The target was the putative O-methyltransferase YrrM from Seleniivibrio.

Target sequence: MYPHLHEEAVTFQTPSVEPDVGEFLETFTKALRPKSILEIGCGIGVSSYYMASGSGGAKMTCLDRNEMRLEQARRICAKFPDTTFINADGVEFMKNCTETYDMIFIDSMKRQYPIAYYYAEKLLNDGGFIVLDDMFMYGHIFDEDCEIPKRYIGATTALRELIAHIKNTTVCSVLPLTGGVVVAAKRK

Starting nanobody, numbered sequentially along the chain: QVQLVESGGGSVQPGGSLRLSCVVSGYDVIDRVSGWFRQVPGKGLEWVSGIYWVLGLTYYADSVKGRFTISQDNAKNTVYLQMNSLKPEDTAMYYCAAGDYFSPDPDEYDYWGKGTQVTVSS

Predicted complex (target, then binder):
Amino acid sequence: MYPHLHEEAVTFQTPSVEPDVGEFLETFTKALRPKSILEIGCGIGVSSYYMASGSGGAKMTCLDRNEMRLEQARRICAKFPDTTFINADGVEFMKNCTETYDMIFIDSMKRQYPIAYYYAEKLLNDGGFIVLDDMFMYGHIFDEDCEIPKRYIGATTALRELIAHIKNTTVCSVLPLTGGVVVAAKRK
Amino acid sequence: QVQLVESGGGSVQPGGSLRLSCVVSGYDVIDRVSGWFRQVPGKGLEWVSGIYWVLGLTYYADSVKGRFTISQDNAKNTVYLQMNSLKPEDTAMYYCAAGDYFSPDPDEYDYWGKGTQVTVSS
């Protein structure tokens, strides 16, 4: 719903959430009303903008390892004063974090998702959620292994097992938005 | 200094079982993936199985699914490969490896053991 943000991502040549996922994040945060959000892999802040807008002023901590992307994220999200952009590795940040969050959004390197999920789960407040983007690996999670390009088989296998783990351990939804989105509730 | 030490190889008849062990030292395993690879003389390395130490997520090559089980003991920093219903084609040098991410590509793994021989024959 914010075409200019997606145009900025194209201009800066950086990966960003698809528009349907962005609209979901805005709607979900409006319903959840989180007071605190941690974002792993914020890029130039497109997803950050959707979540900040939907939540109505959550305290947001948004991480990326690329400082040039973060400079754009600070400009793009300037109207959200409670949104902070930090140059950090997501997993290392979470290992050393003493704060907890109502929502954690993971949109980083997919091979790292099992490790990121493990640490993110430890940082959720009661009633909190983890949301993972790009869980379908271009649709390959639905393919037979022989059909999957060799370079993707590792990440695809990791994501399949993570989805199965999440489904077996908590209330979750696997949403057929572009790239696939998994929403997982905090385990009791 | 990172070290991976395999043990448990040997000779067994078809249909038999072996348990391989890989003791890891010199780093914290929790943030890593451990894997087993094997090599038959005259062929390249073949990925066999892998495990994310977090969550205990396990992965298997199709050729070993249902017969091999990878597991871990965090207290001993040890990865195991239980090999059941062994076939002559399982004969190979078996290597333990460690890396940051799961991959069937051996070039993605930073640390390697010296290997342990498994021989399945009458």

All structures and outcomes here came from computed models assessed at the binding interface, not from measurements.

D31E/L55V made predicted binding much weaker. In CDR1, D31 had formed a salt bridge with target K95 and a hydrogen bond to target Y119, and the longer glutamate held neither. In CDR2, V55 still lay against target P114 and Y118 and added I115, but no longer reached H165. Either mutation could have been responsible.

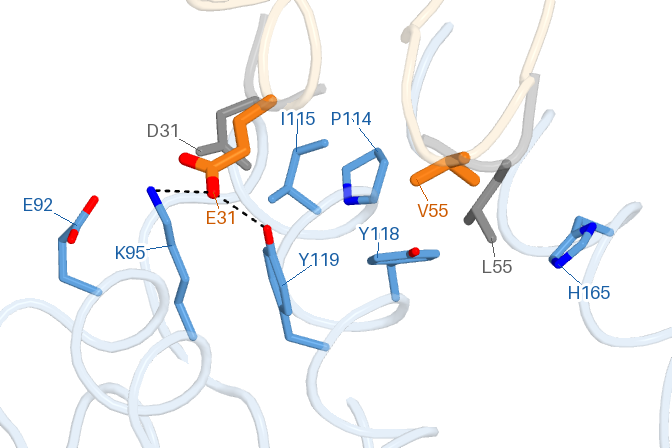
L55V and D31E near target K95, P114, Y118, Y119 and H165, with old side chains in gray, new ones in orange and target residues in blue. Here and below, any dashes link polar atoms that lie close in one sampled model; the description keeps to bonds found in a majority of the models.

Computationally, the candidate carrying I30W/V54S/L57H bound far less favorably than the current lead, still the starting design. I30 had only grazed the target, but V54 had rested on its I115 and Y118, and L57 on its P114, E161, L162 and H165. No reliable pose emerged, perhaps because polar side chains suited this largely hydrophobic patch poorly.

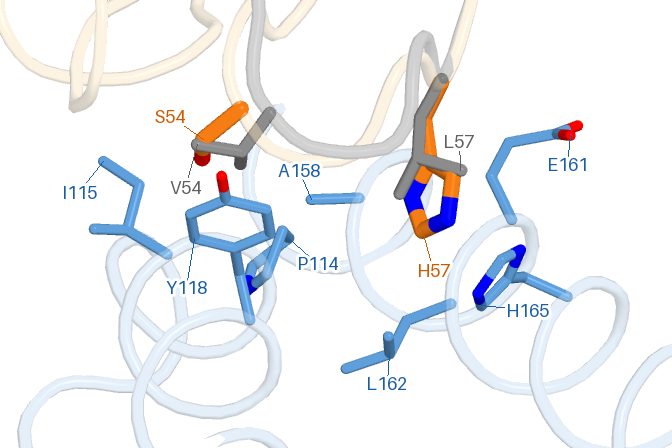
L57H and V54S, laid onto the earlier pose, beside target P114, I115, Y118 and H165.

For D31I/Y52S, modelled binding was much weaker than that of the current lead. Isoleucine could not replace the polar bonds of D31, and serine removed a ring that had touched target P114, I115 and A158 and hydrogen-bonded to the R111 backbone. The model could not place this candidate with confidence.

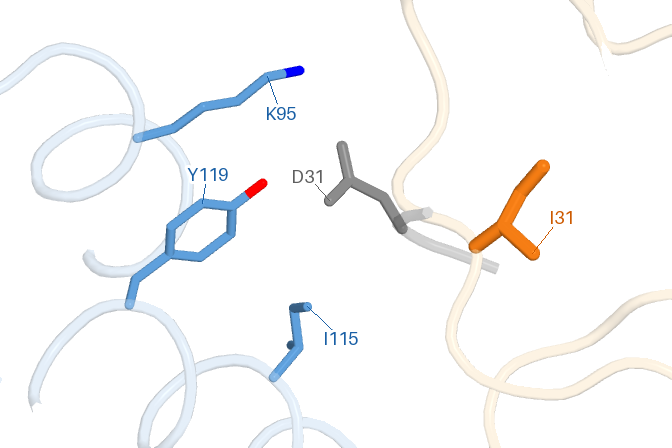
D31I beside target K95, I115 and Y119.

Given D31Y/Y101F, the model expected greatly diminished binding. The charge facing target K95 was gone, as was the hydroxyl of Y101, a CDR3 residue lying along target M109, R111 and Q112. The pose was too uncertain to show which mattered.

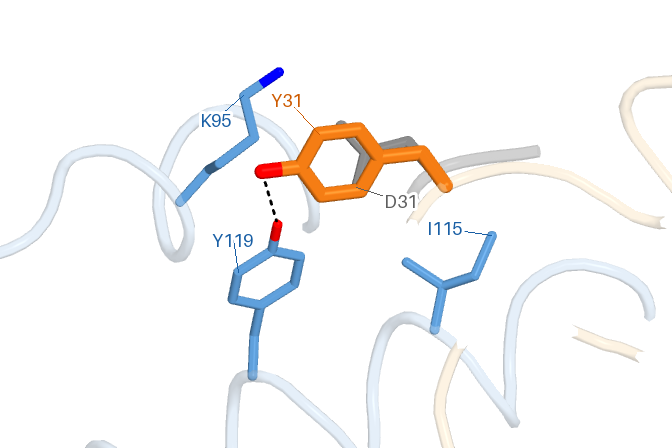
D31Y beside target K95, I115 and Y119.

D31L/P104D probably left the binder holding the target far less tightly, according to the model. It put a hydrocarbon opposite target K95 and a charge where P104 had met the hydrophobic target I153. Both were plausible mismatches, and no dependable pose was found.

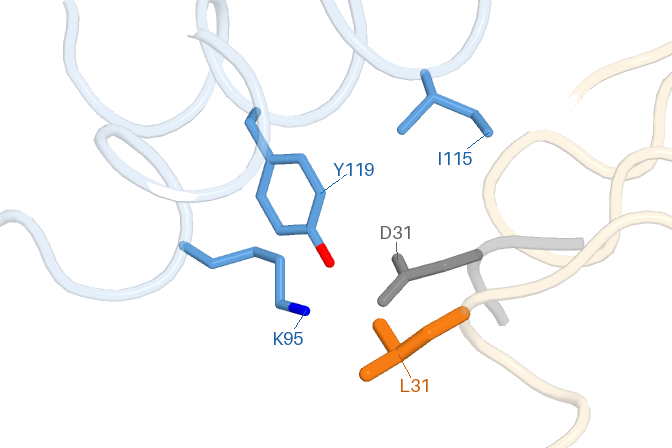
D31L beside target K95, I115 and Y119.

Y52Q/F102L/P104Y made predicted binding stronger, and this candidate became the current lead. The mutated residues did not explain the gain: Q52 only brushed target P114 and E161, while L102 and Y104 made no consistent contact, giving up those with target G154, T157 and I153.

The pose shifted, however. Binder D28 gained a salt bridge with target K95, and binder I30 and W53 settled against target Y118. Meanwhile, binder L55 left Y118, and L57 left target P114 and H165. The benefit may have come from this reseating, though no single mutation could be credited.

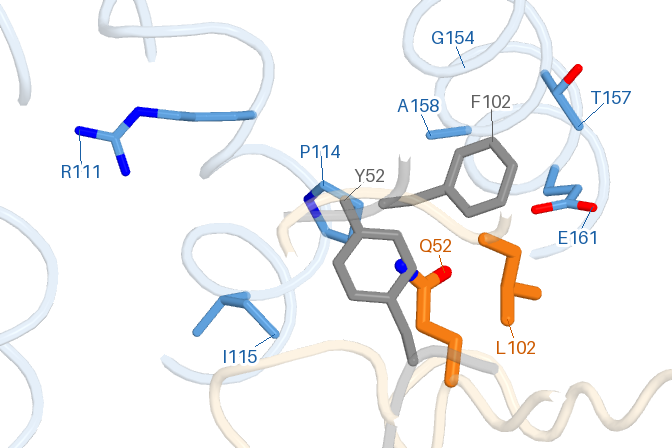
Y52Q and F102L among target R111, P114, G154, T157 and E161.

Computationally, the candidate carrying D31M/L55Q bound much less favorably than the new lead. D31 had kept its bonds to target K95 and Y119 through the shift, and L55 had lain against target P114, E161, L162 and H165. Losing both the charge and the hydrophobic side chain may explain why no reliable pose remained.

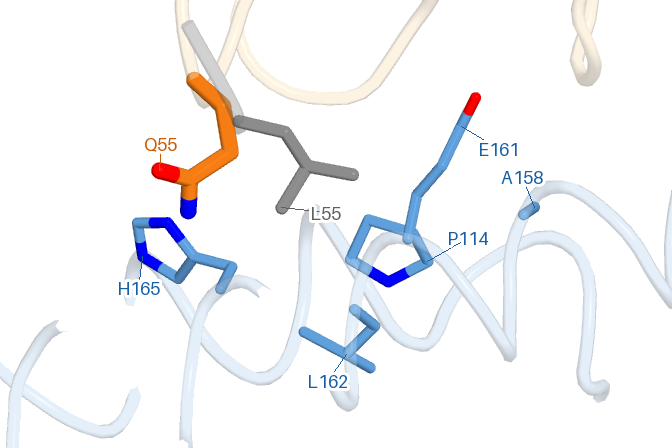
L55Q, laid onto the earlier pose, beside target P114, E161, L162 and H165.

The D31Y/D100Q candidate had far weaker modelled binding than the current lead. It removed two acidic side chains that had sat against basic target residues, D31 at K95 and D100 at R111. Lost charge complementarity was a reasonable explanation, but the pose was uncertain.

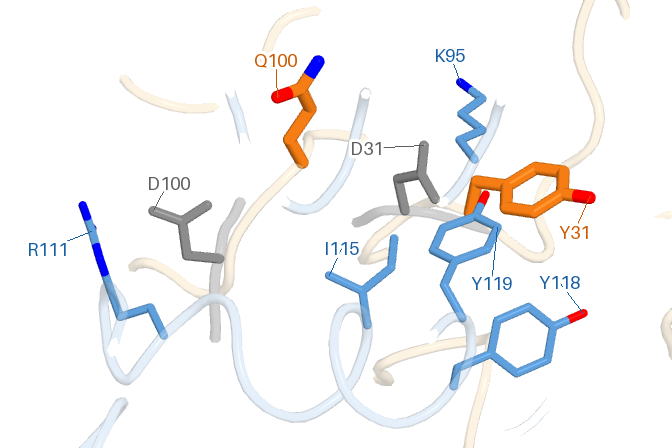
D31Y and D100Q near target K95, R111 and Y119.

Given Y101R/D105A, the model expected sharply diminished binding. In the lead, Y101 had hydrogen-bonded to the backbone of target R111 and touched that residue, G154, A155 and A158. Arginine kept only G154, and its charge may have been unwelcome near R111. A105 also gave up the salt bridge from D105 to target K150.

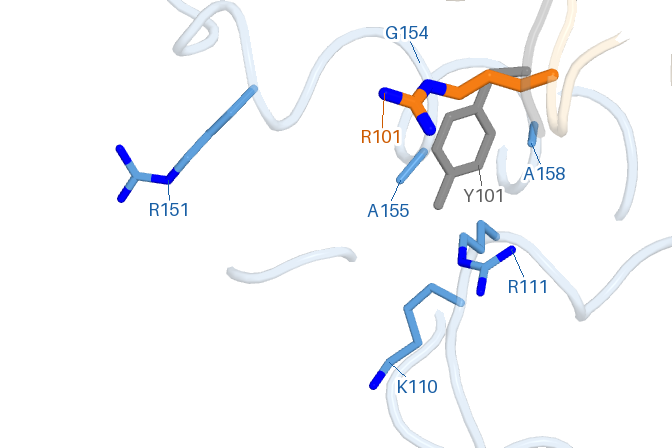
Y101R among target R111, G154, A155 and A158.

By prediction, V54A/L57H probably left the binder attached far less tightly. Alanine kept the contact of V54 with target Y118 but lost P114 and I115. Where L57 had pressed against target E161, histidine only skimmed E161 and H165, and binder Y101 lost touch with target A155.

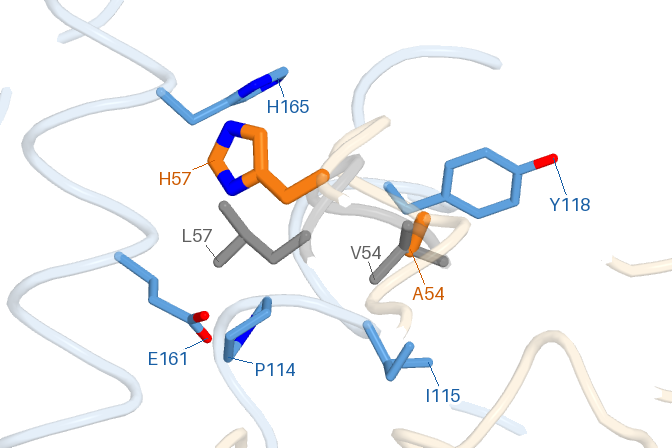
V54A and L57H beside target P114, I115, Y118, E161 and H165.

V54A/T58K made predicted binding stronger, and both mutations joined the current lead. A54 again touched only target Y118. T58 had made no lasting contact, and K58 just reached target E161, a compatible charge but with no salt bridge.

The pose moved again, bringing binder Q52 onto target P114 and binder L55 onto target Y117 and Y118. Binder D31 no longer sat close to the like charge of target E92, although the D28 salt bridge and the W53 contact were lost. Since V54A appeared in both this candidate and the previous one, their difference lay in keeping L57 and adding K58.

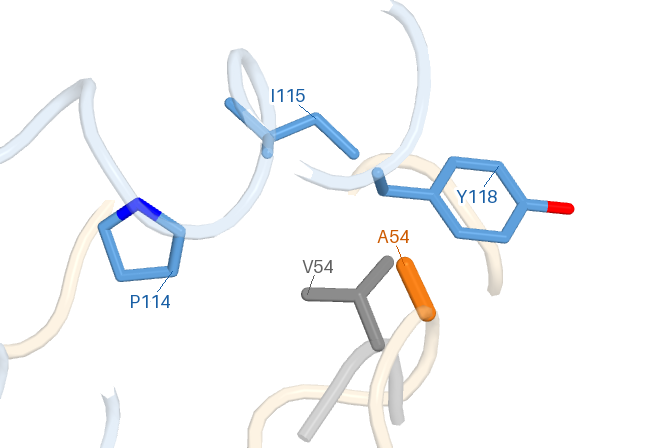
V54A beside target P114, I115 and Y118.

Computationally, the candidate carrying Y101F/Y104K bound far less favorably than this lead. F101 retained the contacts with target R111 and Q112 and added M109. Y104 had by now come to lie on target I153 and hydrogen-bond to T157, and lysine kept only the I153 contact. Binder L102 also lost target A158. The contacts pointed toward position 104, but neither mutation was tested alone.

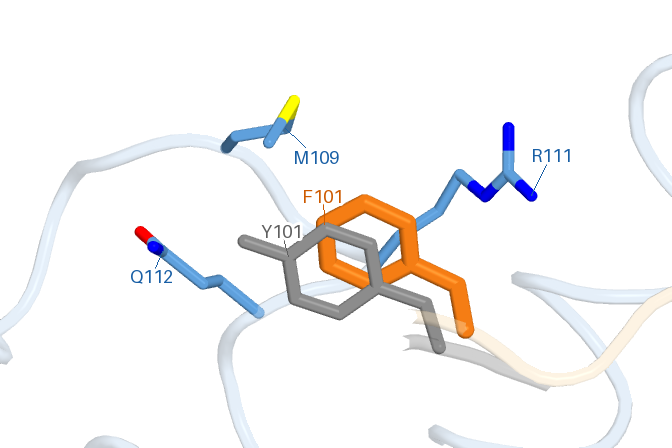
Y101F beside target M109, R111 and Q112.

Modelled binding of D31E/L102Y was much weaker than that of the current lead. E31 kept the salt bridge to target K95, but lost the hydrogen bond to Y119 and came close to the acidic E92. L102 had covered target T157 and A158, whereas tyrosine met G154 and T157. This suggested that side-chain length mattered at position 31 as well as charge, though L102Y may have contributed.

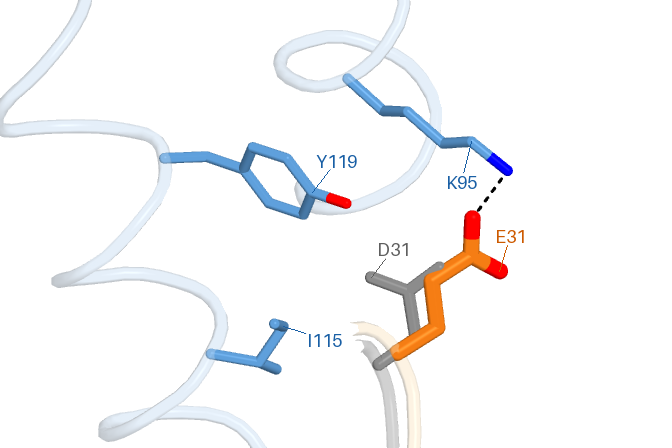
D31E beside target K95, I115 and Y119.

Given I30Q/Y101D, the model expected greatly reduced binding and found no convincing pose. I30 had leaned on target Y118, and Y101 on target R111 and Q112. An acid near R111 might have seemed suitable, but both mutations gave up nonpolar surface.

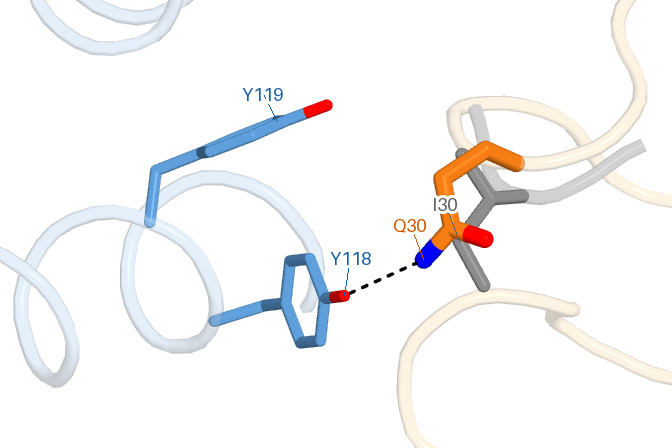
I30Q beside target Y118 and Y119.

D31E/L55T/Y101D probably left the binder gripping the target far less tightly in the model. Besides lengthening the acid at target K95 and removing the ring at target R111, it shortened the leucine that had spanned target P114, Y117, Y118 and H165. With no trustworthy pose, the effects could not be separated.

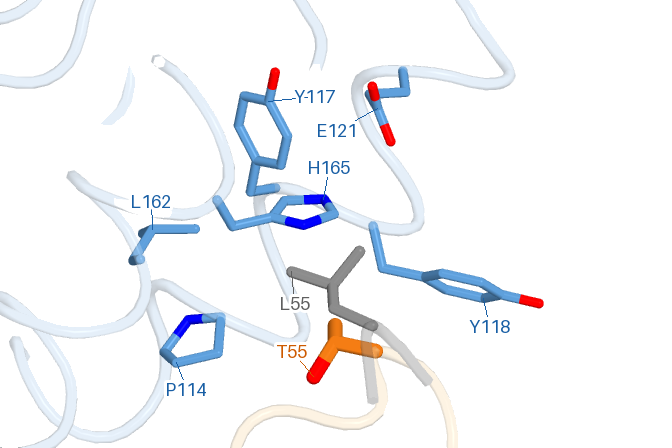
L55T among target P114, Y117, Y118 and H165.

D31L/A54Y made predicted binding much weaker. Leucine could not reproduce the bonds of D31 to target K95 and Y119, and tyrosine may have been too bulky where A54 had met target Y118. The model did not settle on a pose.

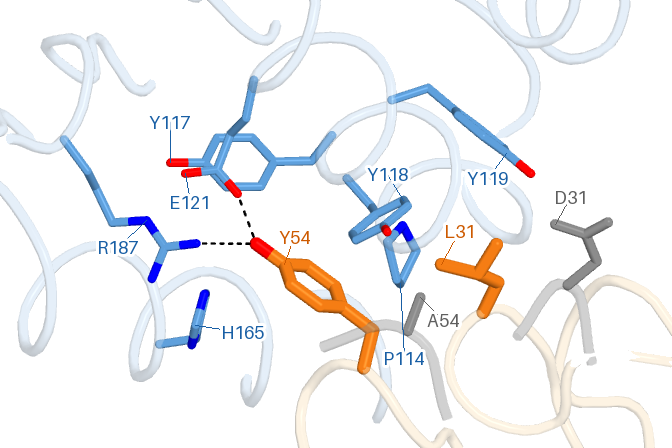
A54Y and D31L near target P114, Y117, Y118 and Y119.

Computationally, the candidate carrying L55N/Y59K/Y101F bound far less favorably than the current lead and could not be placed reliably. Asparagine put a polar group into the patch around target P114 and Y118. Lysine replaced a ring that had covered target T157, A158 and E161, and F101 lacked the hydroxyl beside target R111. Any attraction between K59 and target E161 was apparently not enough to compensate.

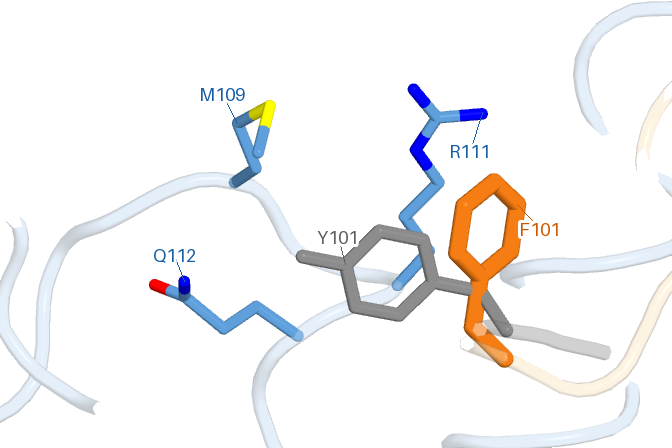
Y101F, laid onto the earlier pose, beside target M109, R111 and Q112.

The best design overall carried Y52Q/V54A/T58K/F102L/P104Y. It was predicted to bind far better than the starting nanobody, with a confidently modelled interface.

Final sequence: QVQLVESGGGSVQPGGSLRLSCVVSGYDVIDRVSGWFRQVPGKGLEWVSGIQWALGLKYYADSVKGRFTISQDNAKNTVYLQMNSLKPEDTAMYYCAAGDYLSYDPDEYDYWGKGTQVTVSS

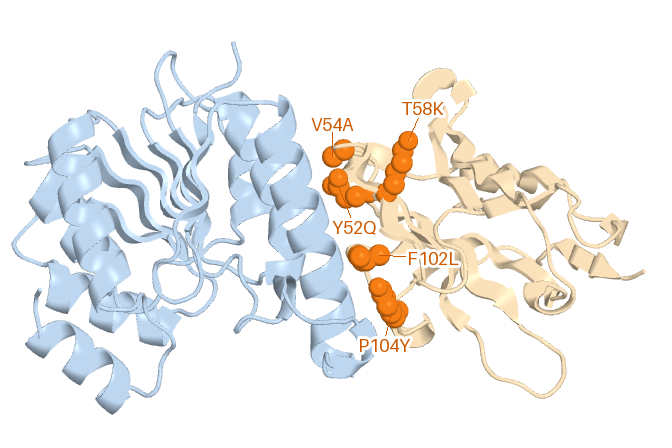
The whole final complex, with the target in pale blue, the binder in pale orange and side chains that differ from the start as orange spheres.

Against this mostly helical site, the predictions favored aspartate at binder position 31, bonded to target K95 and Y119. Every candidate that replaced it, even with glutamate, fared much worse, though always alongside other mutations. They also favored hydrophobic cover of the target patch around P114, Y117, Y118, L162 and H165, supplied by binder I30, a small A54, and leucines at 55 and 57. Binder Q52 sat at target P114, and K58 arrived with a gain but was not a steady contact.

Along target I153 to E161, the preferred design placed Y59, L102 and Y104, the last hydrogen-bonding to T157. Target R111 was met by the ring of binder Y101 and a salt bridge from binder E108. Binder D62 remained near the like-charged target D145, and changing it was never tested.

With the caveat that no mutation was tried alone, the predictions argued against shorter or polar residues at 55, histidine at 57, lysine or aspartate at 104, and any of the tested substitutes for D31 or Y101. Both predicted gains kept D31, L55, L57 and Y101 and came with a shift in pose around them.